Engineer: The target is a DNA-binding transcriptional regulator of the AcrR family: MKPNAEEYYNPSREYLSRLINALKEKRYSMTEISRRIGVSRGTIYNHLRDESDPRYRPHPYTLQFALEKLLGEDKSNI

The starting nanobody, numbered sequentially, is: QVQLQESGGGLVQAGGSLRLSCAASGSITNLNRAGWYRQAPGKQREFVAISINSYLQYAGSVKGRFTISRDNAKNTVYLQMNSLEPEDTAVYYCNVPFKGRPYWGQGTQVTVSA

Here is the predicted structure of the unmutated complex.
């Protein structure tokens, strides 16, 4: 998959939540996700806050792309 | 310039089936991240199904009964709904990202009678 923010970026909290849940369905923990993509758990959780929370910021496309890339990998070994 | 047009809703008896369609128009050329959501009266909008490239995710309440699919030649995403239950009664919305924004359709009513 090639990155293309113009076509693929979805800044909604709901989309990020779906993406994280998809990774959890593939048995990733938040700790594993954080290690694999190089983004702290705290940063990821901040993007999952209620949108009315003053600390909420939409996720950047770079975070979305890294998570989508991780989701596309085969987690069958180890 | 970008519009999503939903169709296929209606009244159906429990146990029946419906196929919802969401036709994208304008410059949208990729439906690999399309999703379906629904909202029943007095409830918050809830997730139903999403395509994340080749990965398909479903809400637990619809797994095994609903299938999301797409036809890129028709620029359309579908939701096949089988074994419908009264609890599936809601307005169904499609969602497609484009140019850094999530776009939503107008919604299509699905009503399942006992």

Analyst: None of these binders has been made or tested; all structures and binding effects are predictions.

Engineer: Binder N53 in CDR2 grazes target M1, and G100 in CDR3 skims target A5, E6, Y9 and P11. Does N53G with G100S improve or worsen binding?

Analyst: It greatly worsens predicted binding, and no reliable complex emerges. The loop may need glycine's flexibility at 100, though either change could be responsible.

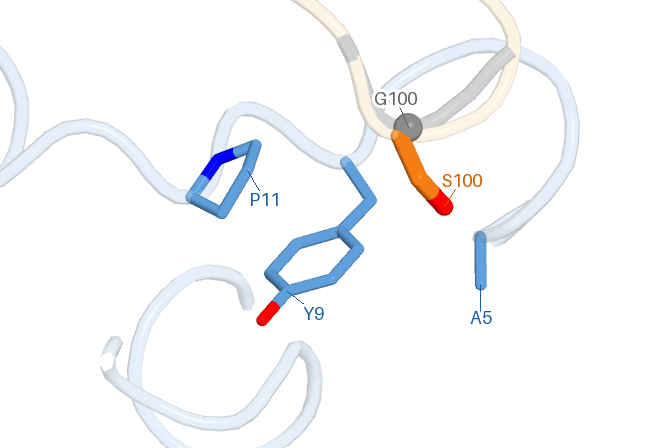
G100S near target A5, Y9 and P11, with the old side chain gray, the new one orange and target residues blue. Throughout, dashed lines are the polar contacts of just the one model drawn; a bond that most other predictions lack is treated as absent in the text.

Engineer: In CDR1, R33 lies against target Y8 and Y15 and salt-bridges E68. In CDR3, K99 makes a backbone hydrogen bond with target E6. Would R33Y with K99A be a stronger or weaker candidate?

Analyst: Weaker, it seems, with no dependable placement. Both changes remove positive charge beside glutamates, which may explain it.

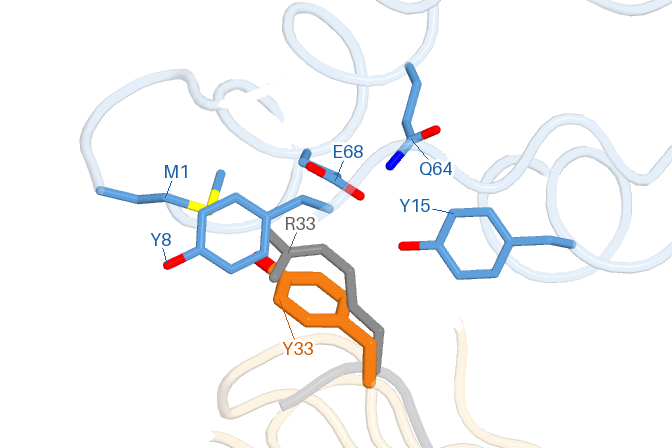
R33Y with target Y8, Y15 and E68.

Engineer: Do R33K and K99R, at those same contacts, compromise recognition?

Analyst: Yes, severely in the model, which cannot settle on a pose. Both charges survive, so side-chain shape probably matters too.

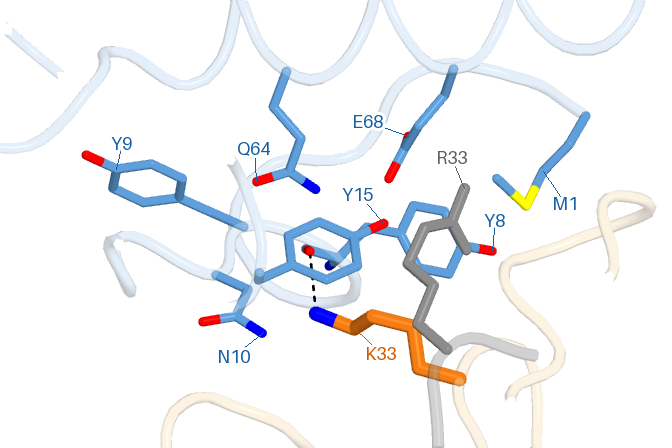
R33K with target Y8, Y15 and E68.

Engineer: N30 in CDR1 touches target Y8. Y55 in CDR2 covers target A22, K26 and L71 and hydrogen-bonds to E25. Are N30W and Y55P tolerated?

Analyst: No, predicted affinity falls sharply and the pose is uncertain. Proline removes a broadly contacting ring and constrains the backbone, while tryptophan may crowd its site.

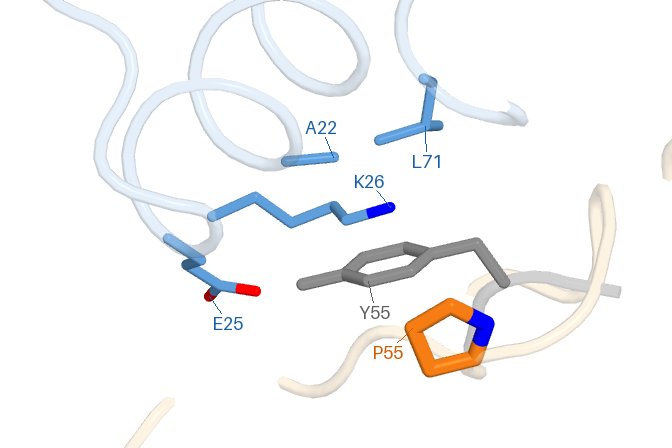
Y55P with target A22, E25, K26 and L71.

Engineer: In CDR2, I52 rests on target L19 and L71, while Y58 has no lasting contact. What's the verdict on I52V with Y58K?

Analyst: Very unfavourable, with no credible complex predicted. Valine may underfill the space by those leucines, but the lysine's effect cannot be separated.

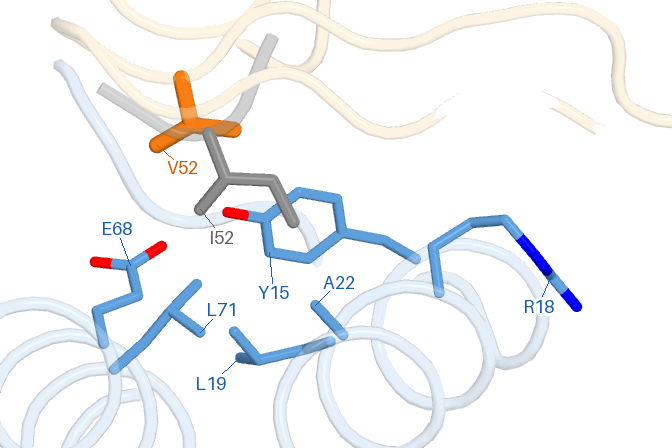
I52V with target Y15, L19 and L71.

Engineer: Y55 spans target A22, E25, K26 and L71, and P102 in CDR3 meets target P11 and S12. What follows from Y55R with P102R?

Analyst: Decline, predicted to be steep. The binder finds no clear position. Long, charged arginines plausibly substitute poorly for two rings lying against the target.

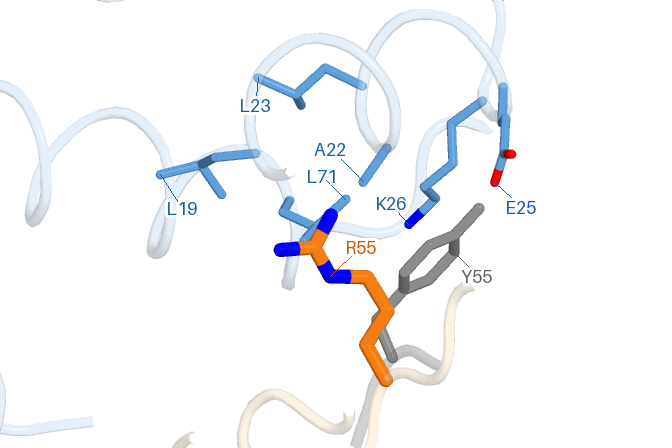
Y55R with target A22, E25, K26 and L71.

Engineer: N53 only brushes target M1, and F98 in CDR3 only brushes target E6. Does N53L with F98Q improve or worsen binding?

Analyst: It improves predicted binding, making this the current lead. L53 settles against target M1 and E68, and Q98 hydrogen-bonds to target E7. Binder N30 and G100 also gain hydrogen bonds to the target backbone, though P102 leaves target P11. Leucine may supply useful nonpolar surface, while glutamine suits an acidic neighbour.

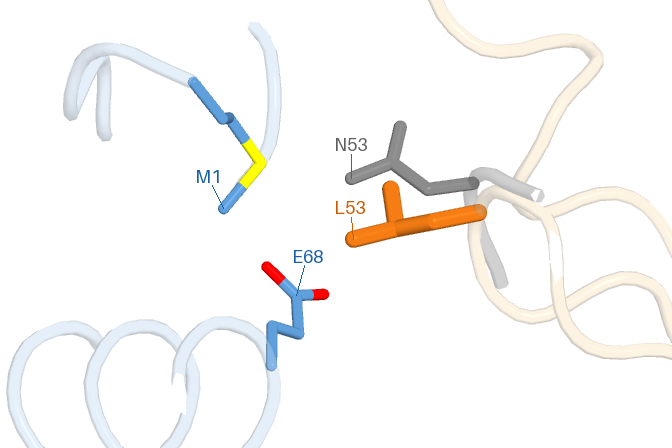
N53L with target M1 and E68.

Engineer: N30 now bonds to the backbone of target E7 and touches Y8, while P97 in CDR3 meets target N10. Is N30S with P97L stronger or weaker?

Analyst: Weaker, the model suggests. L97 reaches target Y15, but S30 holds nothing steadily, and the L53 contact with target E68 and Q98 bond to E7 disappear. Those losses may outweigh the gain.

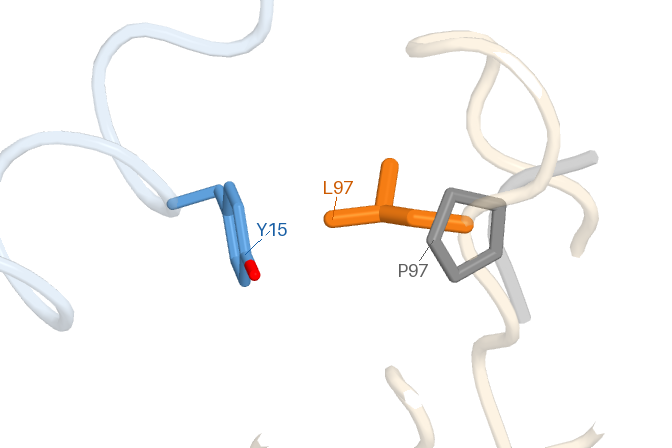
P97L with target Y15.

Engineer: T29 in CDR1 hydrogen-bonds to target E7, and I52 contacts target R18, L19 and L71. Q57 in CDR2 bonds to target R18 and touches E25. Do T29Y, I52F and Q57H compromise recognition?

Analyst: Yes, predicted recognition suffers badly, leaving no trustworthy pose. Three rigid rings may be hard to accommodate.

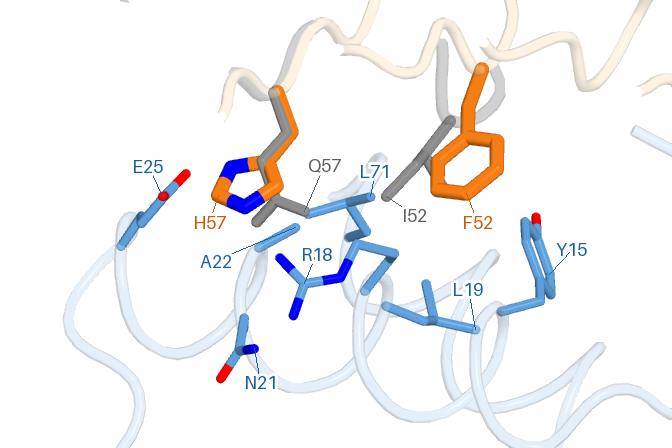
I52F and Q57H with target R18, L19, E25 and L71.

Engineer: R33 still salt-bridges target E68, Q57 bonds to target R18, and P97 meets target N10. Are R33S, Q57M and P97L tolerated?

Analyst: Yes, predicted affinity even improves, and this becomes the current lead. The binder shifts. S33 touches target Y15 and, along with binder Y37 and N95, hydrogen-bonds to target R18. L97 lies against target E14, Y15 and R18, its backbone bonding to N10, while M57 covers target N21, A22 and E25. The salt bridge goes, as do the T29 and N30 bonds to target E7.

Removing the bulky positive side chain at 33 may let target R18 nestle in. P97L also appears in a weaker mutant, so its value probably depends on its company.

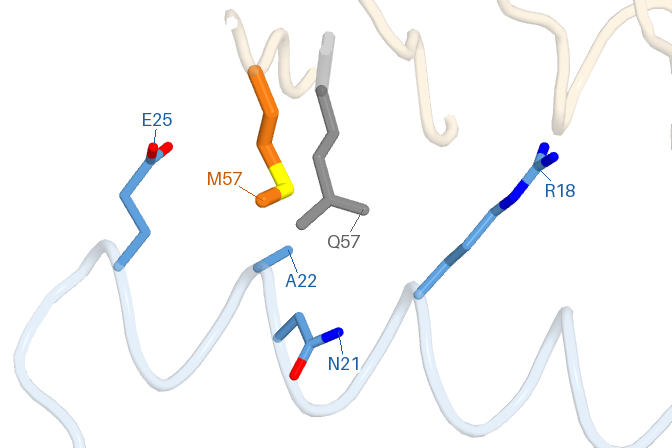
Q57M with target R18, N21, A22 and E25.

Engineer: T29 now lacks a stable partner, L53 touches target E68, and L97 spans target E14, Y15 and R18. What's the verdict on T29S, L53G and L97F?

Analyst: Unfavourable, with much weaker predicted binding. The pose moves, F97 sits by target N10 and P11, and G53 makes only faint contact. Binder S33 and Y37 lose their bonds to target R18. Phenylalanine may not fit leucine's niche.

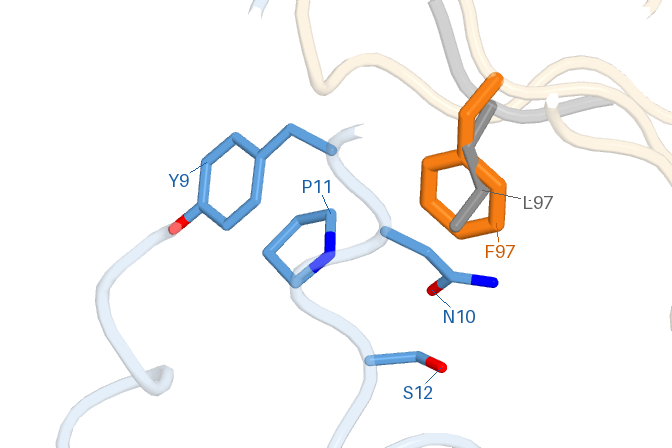
L97F with target N10 and P11.

Engineer: N30 skims target E7 and Y8, A34 in CDR1 skims target R18, and Q98 skims target N10. A verdict on N30S, A34M and Q98I?

Analyst: Decline, and a large one as modelled. All three remain marginal. Binder Y37 gains a bond to target E14, and L97 loses its bond to target N10. These small differences hardly explain the drop.

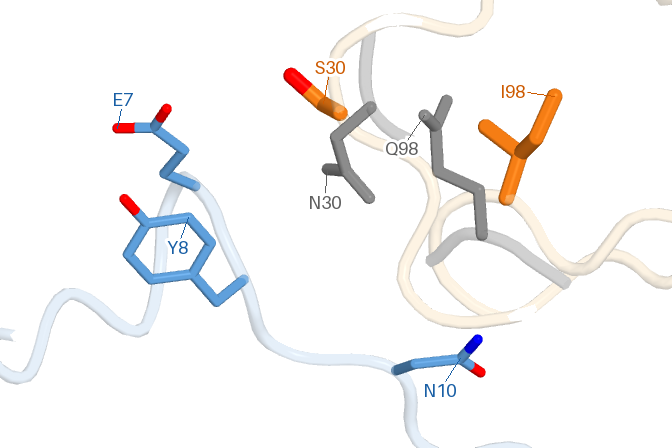
N30S and Q98I with target E7, Y8 and N10.

Engineer: T29 has no regular contact, and I52 lies against target Y15, R18 and L19. Does T29I with I52L improve or worsen binding?

Analyst: It improves computed binding, giving a new current lead. L52 keeps those contacts and adds target L71, while I29 just grazes target E7. Leucine's branching may fit this hydrophobic patch better, although neither change appears alone.

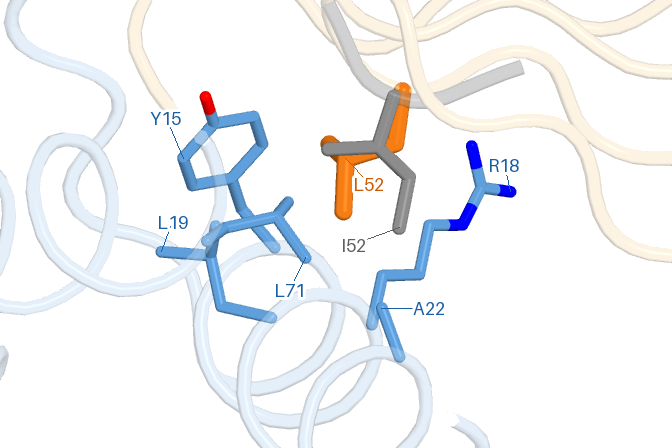
I52L with target Y15, R18, L19 and L71.

Engineer: L52 occupies that patch, and K99 bonds to the backbone of target E6. Would L52V with K99E be stronger or weaker?

Analyst: Far weaker, it seems, without a convincing complex. Valine again may be too short, and glutamate could be repelled by target E6 and E7.

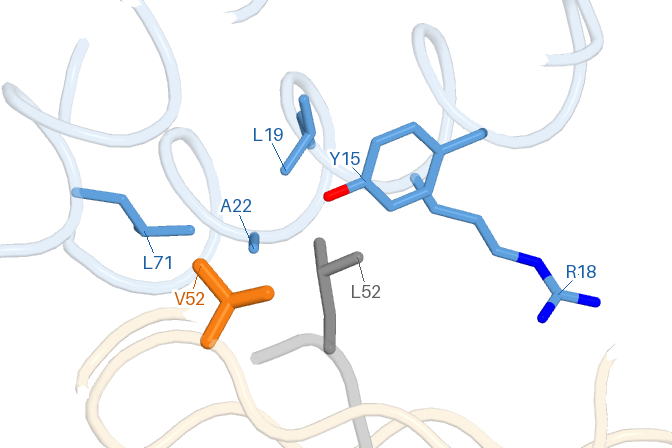
L52V with target Y15, L19 and L71.

Engineer: S33 touches target Y15 and bonds to R18, and G100's backbone bonds to target N10. Do S33N and G100E compromise recognition?

Analyst: Yes, the predicted loss is severe and the placement unresolved. Both changes add bulk where space may be tight.

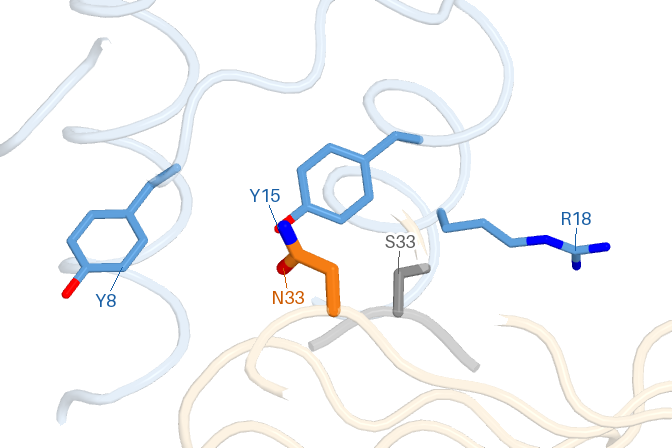
S33N with target Y15 and R18.

Engineer: A34 brushes target R18, L53 meets target E68, and Y55 spans target A22, E25, K26 and L71. Are A34E, L53N and Y55V tolerated?

Analyst: No, much of the predicted affinity is lost. In a shifted pose, N53 hydrogen-bonds to target Y8, Y15 and E68, but V55 keeps only L71 and E34 finds no steady partner. The new bonds apparently cannot offset the losses, including the tyrosine's coverage.

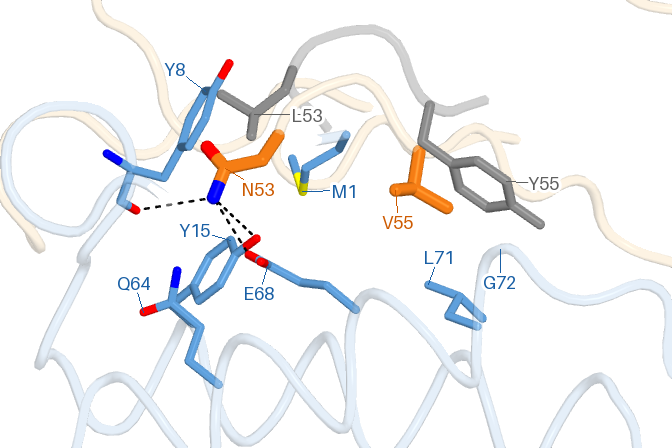
Y55V and L53N with target Y8, Y15, E68 and L71.

Engineer: I50 in CDR2 rests on target R18, and G100 bonds to target N10. What's the verdict on I50L with G100R?

Analyst: Strongly unfavourable by prediction. L50 still meets target R18, while R100 touches target P11 and loses the N10 bond. Every mutant replacing this glycine fares poorly, hinting that the loop needs it, though each carries another change.

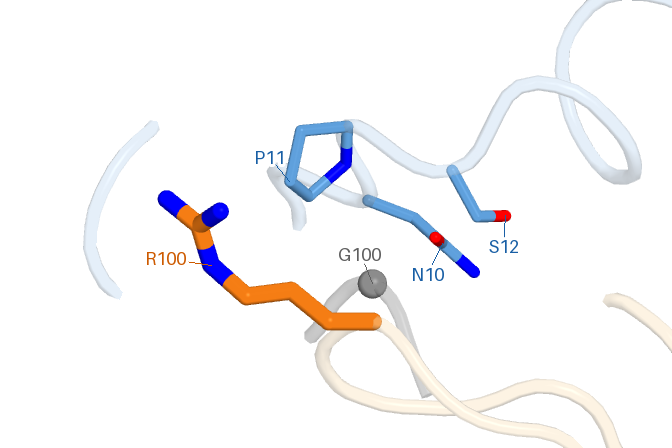
G100R with target N10, P11 and S12.

Engineer: N30 lightly touches target E7 and Y8, and A34 lightly touches target R18. A verdict on N30K with A34G?

Analyst: Decline, predicted to be large, with no well-defined pose. Such faint contacts don't explain it; glycine might loosen CDR1.

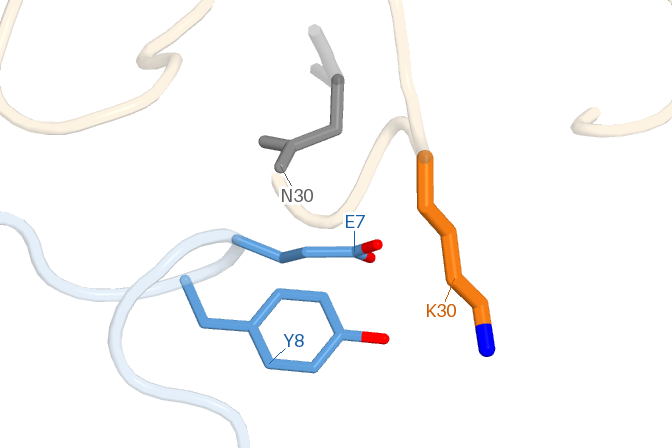
N30K with target E7 and Y8.

Engineer: Which design is best overall?

Analyst: The current lead, carrying T29I, R33S, I52L, N53L, Q57M, P97L and F98Q. It has a confidently modelled interface and is predicted to bind far better than the start: QVQLQESGGGLVQAGGSLRLSCAASGSIINLNSAGWYRQAPGKQREFVAISLLSYLMYAGSVKGRFTISRDNAKNTVYLQMNSLEPEDTAVYYCNVLQKGRPYWGQGTQVTVSA

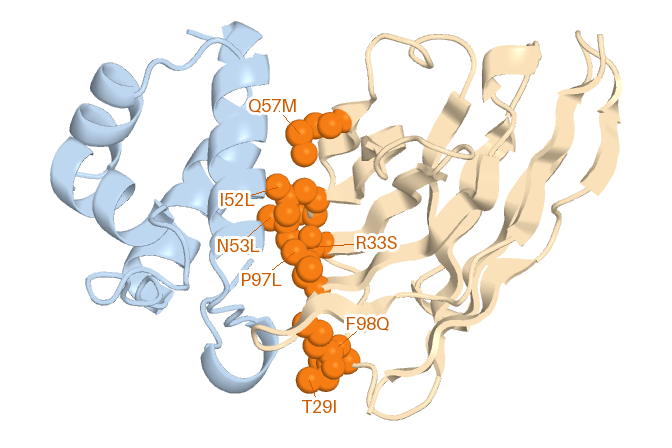
The final complex, target pale blue and binder pale orange, with side chains that differ from the start as orange spheres.

Engineer: What does this target want from a binder?

Analyst: The predictions favor surrounding target R18 with hydrogen bonds from binder S33, Y37 and N95, and nonpolar contact from I50, L52 and L97. Leucine at 52 also reaches target Y15, L19 and L71. Alongside, they favor leucine at 53 against target E68, methionine at 57 over A22, and tyrosine at 55 across A22, E25, K26 and L71. Binder L97 and G100 hold target N10 through their backbones, and K99 holds the backbone of E6.

They disfavor shrinking 52, replacing Y55, G100 or K99, enlarging S33, and putting an aromatic ring at 97. Even the lightly contacting N30 and A34 seem best left alone. Because changes always come in groups, each single-position preference remains an inference.